# Reading a minibinder's interface with an adenylate cyclase

A phenylalanine on one of the target's strands marks this binding site, meeting both a strand and a helix of an 81-residue minibinder. The target is an adenylate cyclase from unclassified Candidatus Micrarchaeota. All structures here are computed models of the two proteins together, and every outcome is predicted from them rather than measured.

Target sequence: MGVETEVKFAMRSAAFARRLLKKAGARRLGKVSEHNECFDLPGGVLKKRKMLLRLRRDGRVRVTLKLKPGSDRRFKVRTEIEFEASDFAEARRFFEALGFRKWYVYEKKRESWLLAGCRVEVDELYFGAFIELEGSKAAIRKACARLGLKLSEGLTYSYFSLERKSKC

Starting binder: GNIIYVVFRHQGRTRVYEARNGAEAVKIVLRALYQVNRAEAAAAGLEDDDEDDRELLALLRRVGPRLFPSDEELEAFLRQP

Modelled complex:
């Protein structure tokens, strides 16, 4: 509540992740395709401050500013400021006019589920499949137990970082 | 016109602000960013005019001329509750 708290797990495939969720009795909420663009000012101003500015299109157009993550090693905990824009290209041009430049683009298919009060996202990118658990720390722990996932194996890396690791 | 809702998730709370257009939405985002930074510095016992505050203000001044007529108006806006 309030603070964005999440953890990721690598999956063999999106199909495998769906089977785990069905077996655990999770409720499917829906699926979307996402187009994501991340922006920064010259010199990596936001990157130096561990911030992320993202423009996302997934049936809606959303601008999200994520602030520096907290020090928790098991969970990614971030403050987020978000609003919906009316048009993706106009929002992009607005940030470009302010001096921002796109530095990362990624596509993913996201299937959303609910389990034990925790939102569980099955994410499929060209380089891998993942589950993201989002909710209170207690809800995430409960969902992990029901899915047979060990929190010690959880990841807090961004998809940019995960993509880079996949190429090594 | 259309109302833009700026959703701010911070410290266990969700706040929703209304903006009449994109420029106003961005101004609200920038104010929230500045105020969170100030609150975190104060909680850590850092002085009001430390290096992180100056760097954040410099970033805001880089984007501010498209949004505010002057640095003075930007700074006054950032300090509003």
């Amino acid at each position: 509540m309030g603070v964005e708290t999440e953890v990721k797990f690598a999956m063999r495939s999106a199909a495998f992740a769906r089977r785990l969720l069905k077996k655990a009795g999770a409720r499917r909420l829906g699926k979307v395709s996402e187009h994501n663009e991340c922006f920064d000012l010259p010199g990596g101003v936001l990157k130096k401050r561990k911030m992320l500015l993202r423009l996302r299109r997934d049936g809606r157009v959303r601008v999200t500013l994520k602030l520096k993550p907290g020090s928790d090693r098991r969970f990614k905990v971030r403050t987020e400021i978000e609003f919906e824009a009316s048009d993706f290209a106009e929002a992009r041009r607005f940030f470009e006019a302010l001096g921002f430049r796109k530095w990362y683009v990624y596509e993913k298919k996201r299937e959303s589920w609910l389990l034990a009060g925790c939102r569980v996202e099955v994410d499929e990118l060209y380089f891998g499949a993942f589950i993201e658990l989002e909710g209170s720390k207690a809800a995430i722990r409960k969902a992990c137990a029901r899915l047979g996932l060990k929190l010690s194996e959880g990841l807090t890396y961004s998809y940019f970082s995960l993509e880079r690791k996949s190429k090594c | 016109g259309n109302i833009i809702y700026v959703v701010f998730r911070h410290q266990g709370r969700t706040r929703v602000y209304e903006a009449r257009n994109g420029a106003e939405a961005v101004k609200i985002v920038l104010r929230a960013l500045y105020q969170v930074n100030r609150a975190e510095a104060a909680a850590a016992g850092l002085e009001d005019d430390d290096e992180d505050d100056r760097e954040l203000l410099a970033l805001l001044r880089r984007v501010g001329p498209r949004l505010f007529p002057s640095d003075e108006e930007l700074e006054a806006f950032l300090r509003q509750p």

Each mutant is compared with the parent sequence, meaning the best design up to that point. Changes are always made in the binder.

## Helix 1 and the paired strands

What does V36M, in the binder's first helix, do?

Prediction: The change is expected to reduce affinity. V36 rests against target L67, whereas the methionine mutant cannot be placed on the target with confidence. A longer side chain may fit poorly where compact valine sits, but there are no reliable new contacts to confirm this. Valine stays.

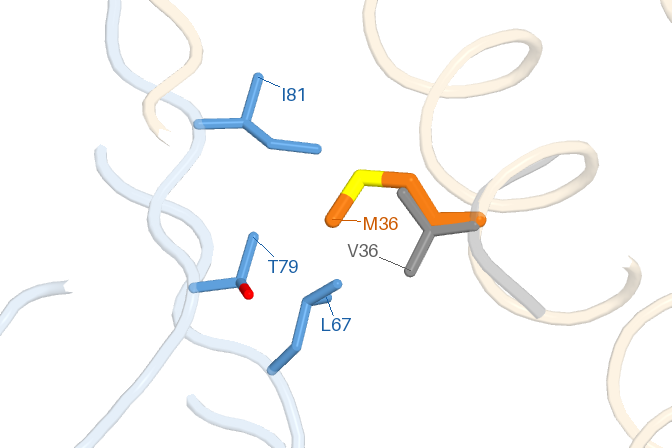
V36M is overlaid on the parent's pose, with the old side chain in gray, the new one in orange, and target L67, T79 and I81 in blue. In every panel, a dashed line is a polar contact in that particular model; the text goes by what most predictions agree on, which may be fewer bonds.

How does V7P, in the binder's first strand, fare?

Prediction: Reduced affinity is expected, and the change is dropped. V7 forms a backbone hydrogen bond with target E82, helping to pair the strands. Proline lacks an amide hydrogen and restricts the backbone, so it plausibly disrupts that pairing, although the mutant yields no dependable pose to inspect.

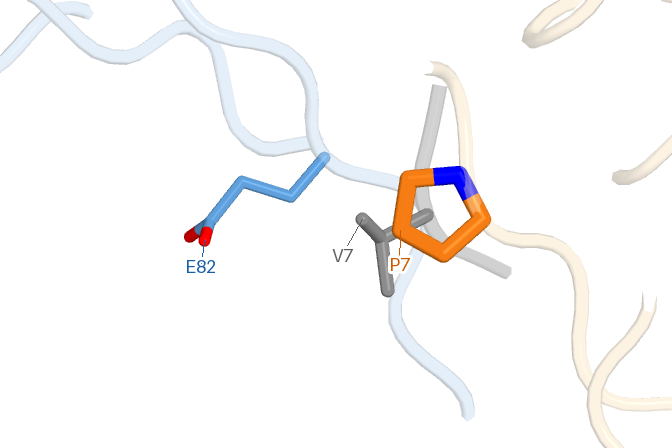
V7P is overlaid on the parent's pose beside target E82.

What follows from F8H, one position along the strand?

Prediction: Affinity is expected to stay about the same. F8 lies against target T79 and I81, while histidine keeps only I81. Its smaller, more polar ring seems to be an even trade, and the parent sequence is unchanged.

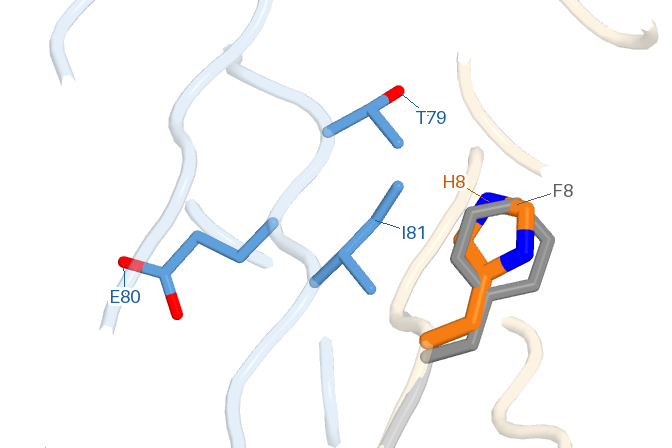
F8H is shown with target T79, E80 and I81.

## The helices facing target F94 and L98

What happens with G22L in helix 1?

Prediction: This change is expected to enhance affinity greatly. Glycine makes no lasting contact with the target, but leucine settles against target F83 and F94. The binder's own L67 also gains contact with target F94. Leucine probably fills an empty space beside these aromatic rings, and it may steady the helix better than flexible glycine. G22L is carried forward.

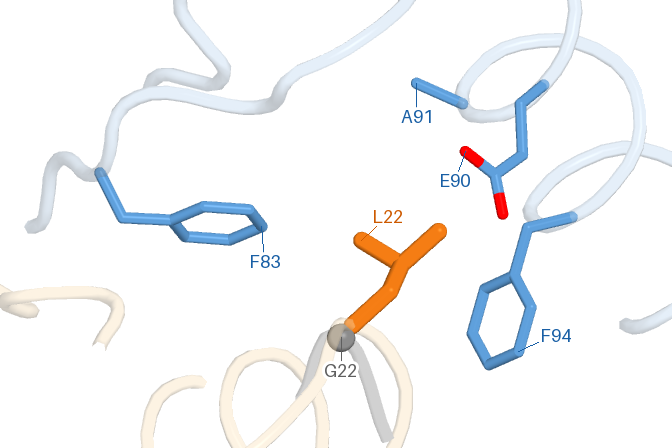
G22L is shown among target F83, E90, A91 and F94.

How does R66A, in helix 2, compare?

Prediction: Enhanced affinity is expected, and R66A joins the parent sequence. Arginine donates a hydrogen bond to the backbone of target A97 and leans on target L98, whereas alanine only grazes L98. The contacts do not explain the gain. One possibility is that holding a long, charged side chain beside a nonpolar surface costs more than its interactions repay.

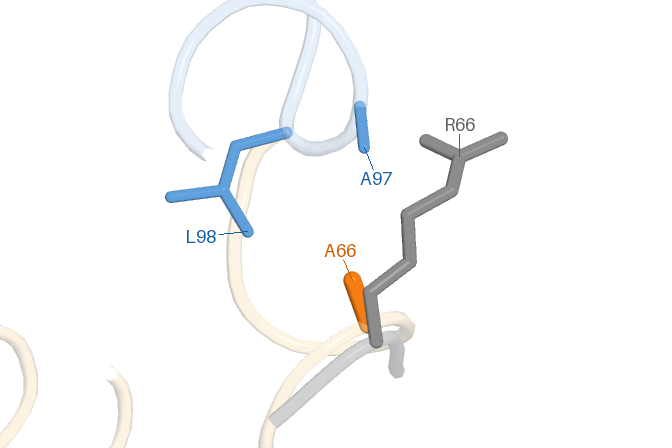
R66A appears beside target A97 and L98.

## Along the target strand from T79 to E84

What is the effect of Y5H in strand 1?

Prediction: Little difference in affinity is expected. Tyrosine and histidine alike only brush target E82, F83 and E84, which suggests that neither ring contributes much to the interface. Y5 remains.

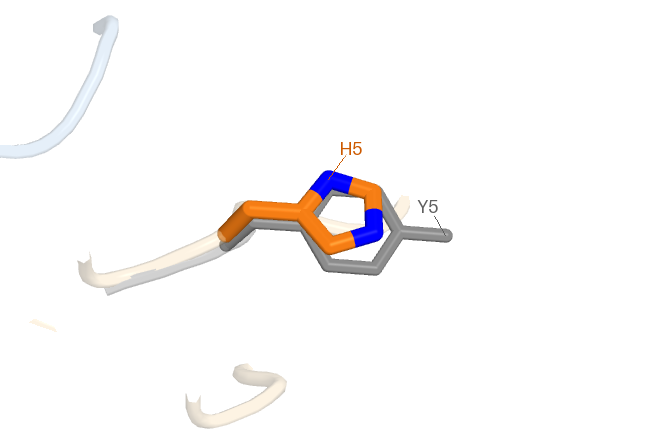
Y5H is shown with no target residue near enough to draw.

What does F8V do in the same strand?

Prediction: Valine is expected to enhance affinity. It keeps phenylalanine's contact with target I81 and gives up the one with target T79. Elsewhere, binder V36 now reaches target T79, and binder L22 reaches target E90. A compact, nonpolar residue well suited to strands may let the neighboring helix sit more snugly. The parent sequence now carries F8V+G22L+R66A.

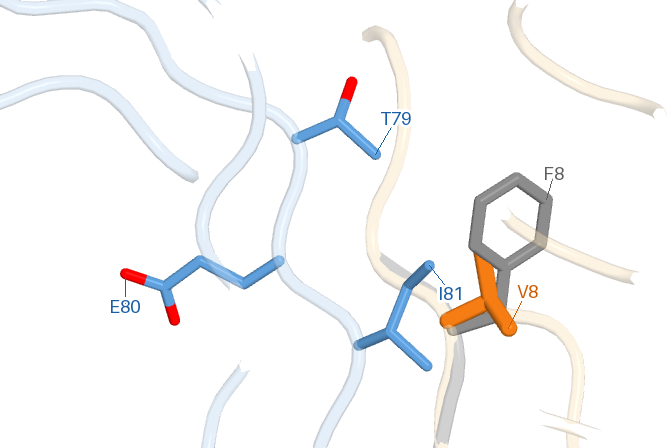
F8V is drawn against target T79, E80 and I81.

How does the design respond to L33M in helix 1?

Prediction: Expected affinity is essentially unchanged. Methionine covers the same hydrophobic patch as leucine, made of target M51, L65 and L67. The patch appears to accept either of these similarly sized nonpolar side chains, and leucine is retained.

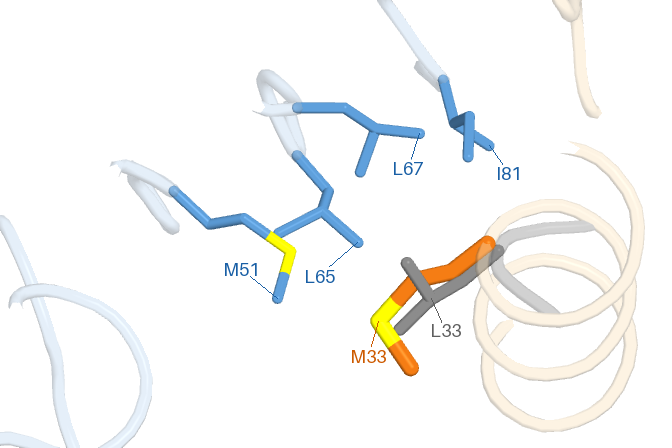
L33M is shown with target M51, L65, L67 and I81.

What comes of Y5Q in strand 1?

Prediction: The mutant is expected to match the parent sequence in affinity and is not adopted. Glutamine, like tyrosine, makes only glancing contact with target E82, F83 and E84. Position 5 therefore seems not to need a ring at all.

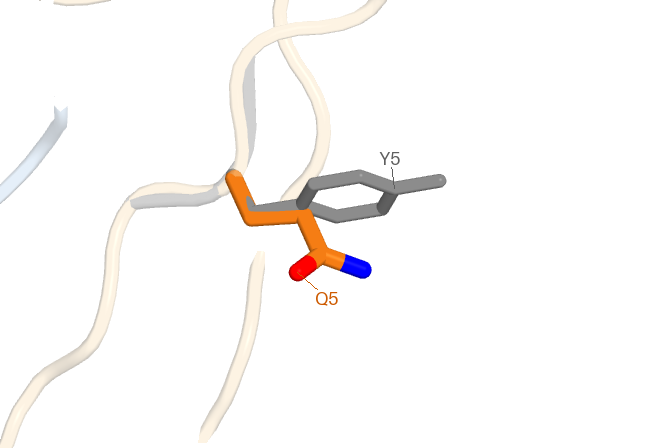
Y5Q appears without target residues, since none lies close enough.

Where does I4M, earlier in that strand, leave the design?

Prediction: No appreciable shift in affinity is expected. Both isoleucine and methionine lie against target F83, so nonpolar contact with the ring may matter more here than branching. I4 stays.

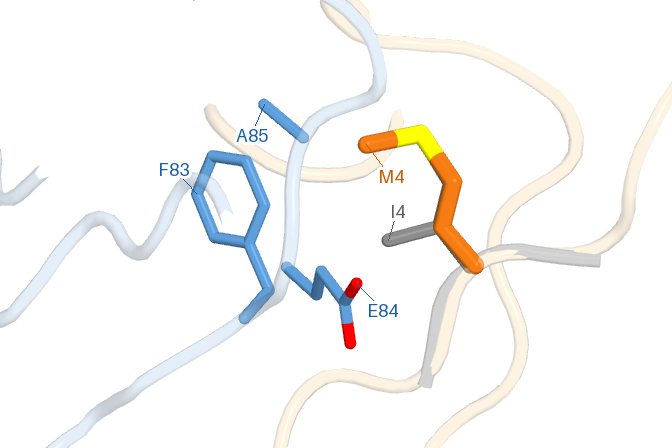
I4M is shown beside target F83, E84 and A85.

How does V8N, in strand 1, turn out?

Prediction: It is expected to reduce affinity sharply. Asparagine still touches target I81, as valine does, but packing along helix 1 changes. Binder V26 loses target F83, binder V29 loses target I81, and binder L33 exchanges target L65 for L46. Polarity alone is an incomplete explanation, since histidine performs about as well as phenylalanine. Asparagine's small amide offers little nonpolar surface and suits strands poorly, which may unsettle the helix beside it. V8 is kept.

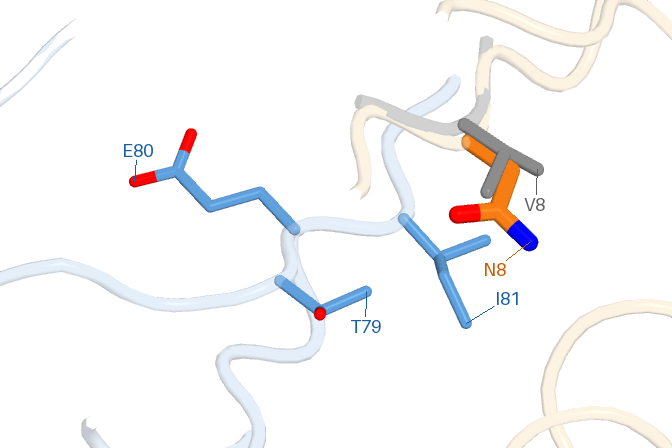
V8N is drawn with target T79, E80 and I81.

## Side chains near target F100, I81 and F83

What results from V63T in helix 2?

Prediction: A large reduction in affinity is expected. V63 nestles against target L41 and F100, while threonine only skims target L98 and F100. A salt bridge appears between binder R9 and target E80 but does not compensate. Threonine has nearly valine's shape, so the likely cost is placing a hydroxyl group in a hydrophobic spot. The change is discarded.

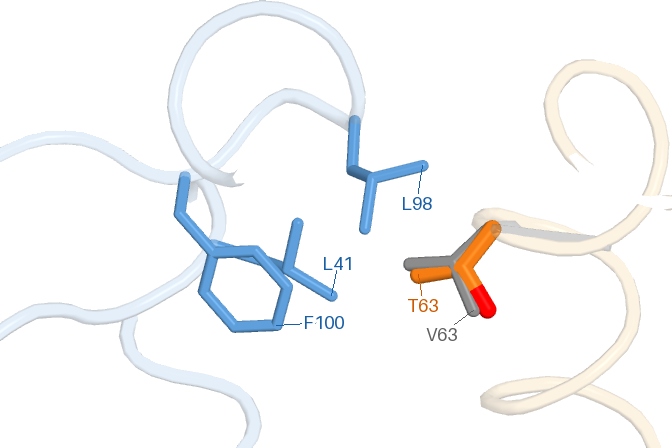
V63T is shown among target L41, L98 and F100.

What happens with V8W in strand 1?

Prediction: Tryptophan is expected to reduce affinity greatly, so valine remains. The large ring adds target T79 to the existing contact with I81, and binder E55 gains a salt bridge to target K48. However, binder V26, L33 and V36 lose their respective contacts with target F83, L67 and T79. The added bulk probably wedges helix 1 away from the target, so a local gain in contact comes with losses elsewhere.

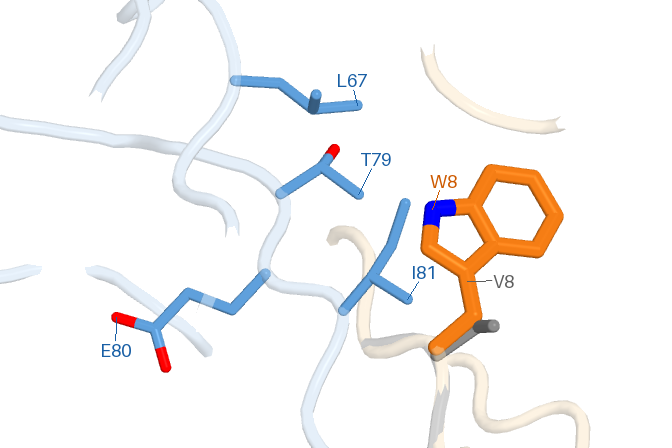
V8W appears with target L67, T79, E80 and I81.

How does L22M, in helix 1, compare?

Prediction: Affinity is expected to hold steady. Methionine preserves leucine's contacts with target F83 and F94 while trading target E90 for A91. Covering the aromatic pair seems to be what counts, and either side chain can do it. The parent sequence keeps L22.

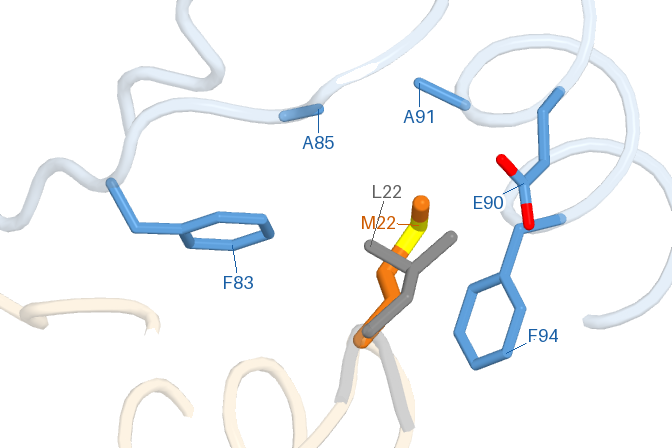
L22M is shown with target F83, A85, E90, A91 and F94.

## Around target G2, R49 and T79

What does G12L do in the loop after strand 1?

Prediction: The expected effect on affinity is neutral. Glycine lightly touches target G2, and leucine rests on target V3. This contact near the end of the target chain may be too exposed or mobile to add much, unlike the one made by the same substitution at binder position 22. G12 stays.

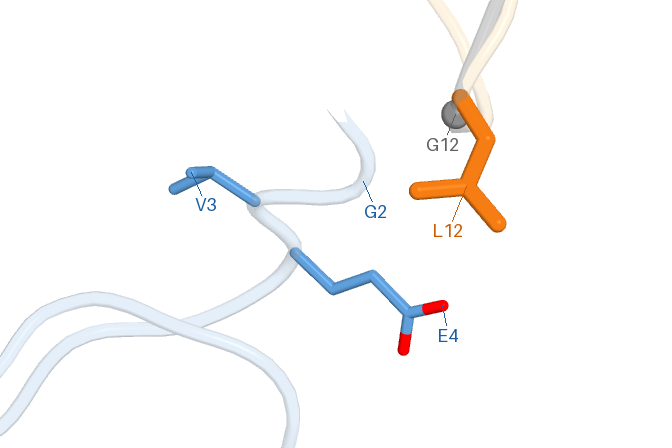
G12L is drawn beside target G2, V3 and E4.

What follows from D52A in helix 2?

Prediction: The mutant is expected to bind about as tightly as the parent sequence. Aspartate forms a salt bridge with target R49, whereas alanine has no persistent target contact. Binder L59 now meets target R49, which may offset the loss, or the bridge may be worth little in competition with water. The change is not carried forward.

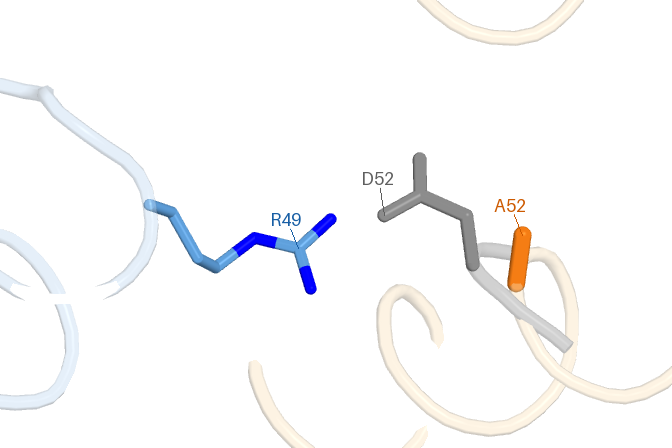
D52A is shown with target R49.

How does H10W, in strand 1, fare?

Prediction: Similar affinity is expected, and H10 remains. Histidine both lies against target T79 and forms a hydrogen bond to it, while tryptophan retains only the packing. Either that bond contributes little or the larger ring makes up for it.

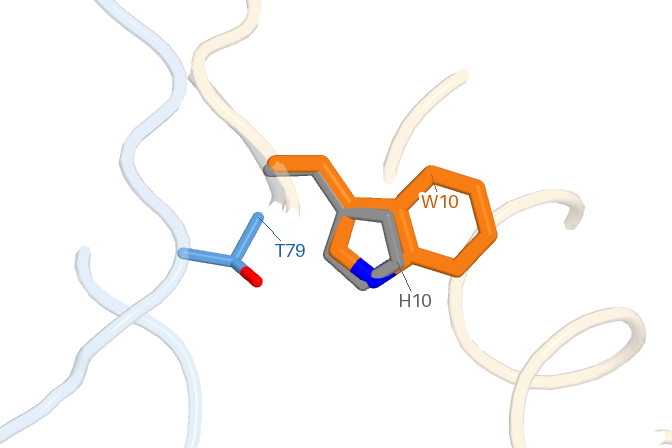
H10W appears next to target T79.

What is the effect of D52E in helix 2?

Prediction: The change is expected to leave affinity about level. Glutamate keeps the negative charge, yet aspartate's salt bridge to target R49 gives way to a faint contact. Together with D52A, this suggests that the bridge is dispensable. D52 is retained.

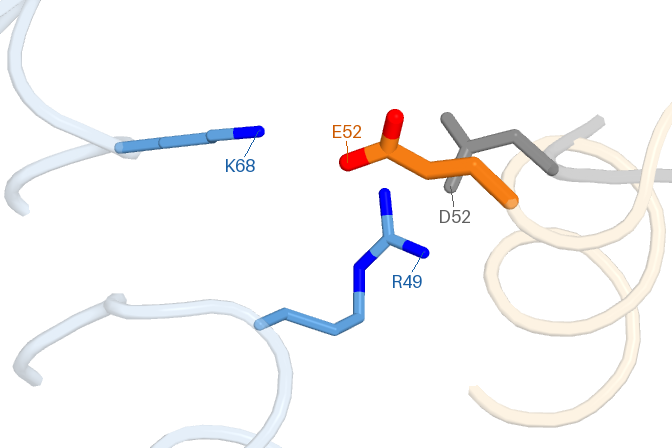
D52E is shown with target R49 and K68.

## The whole interface

The best design in the series carries F8V+G22L+R66A. Its interface is modeled with confidence, and its affinity is expected to be far higher than that of the starting binder.

Final binder: GNIIYVVVRHQGRTRVYEARNLAEAVKIVLRALYQVNRAEAAAAGLEDDDEDDRELLALLRRVGPALFPSDEELEAFLRQP

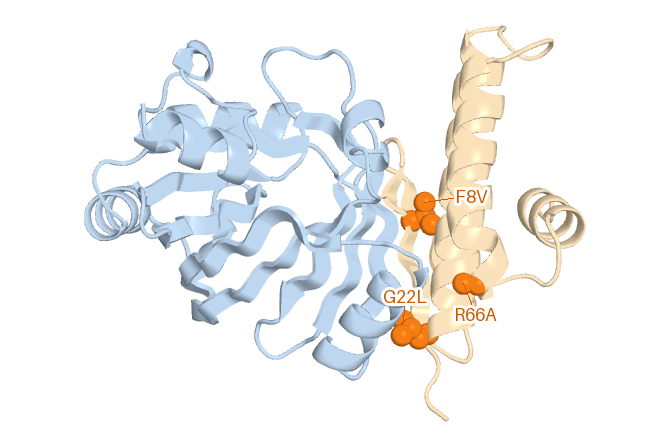
The final complex shows the target in pale blue and the binder in pale orange, with the side chains changed by F8V+G22L+R66A as orange spheres.

The predictions favor a binder that pairs with the target's strand and covers the hydrophobic surface beside it. Binder V7 and R9 supply backbone hydrogen bonds to target E82 and E80, and proline is best avoided at position 7. At binder position 8, facing target I81, compact, nonpolar valine is preferred. Phenylalanine and histidine are less favorable, and asparagine and tryptophan are strongly disfavored.

On helix 1, the models favor leucine or methionine over glycine at position 22, against target F83 and F94. Binder V26, V29 and L33 extend that nonpolar face, with methionine acceptable at 33 but disfavored in place of V36. On helix 2, they favor nonpolar valine over threonine at 63, against target L41 and F100, and small alanine over arginine at 66.

Binder positions 4, 5, 10, 12 and 52 tolerate the changes tried. Overall, predicted affinity appears to depend more on well-fitted nonpolar side chains and intact strand pairing than on the side-chain hydrogen bonds and salt bridges examined here.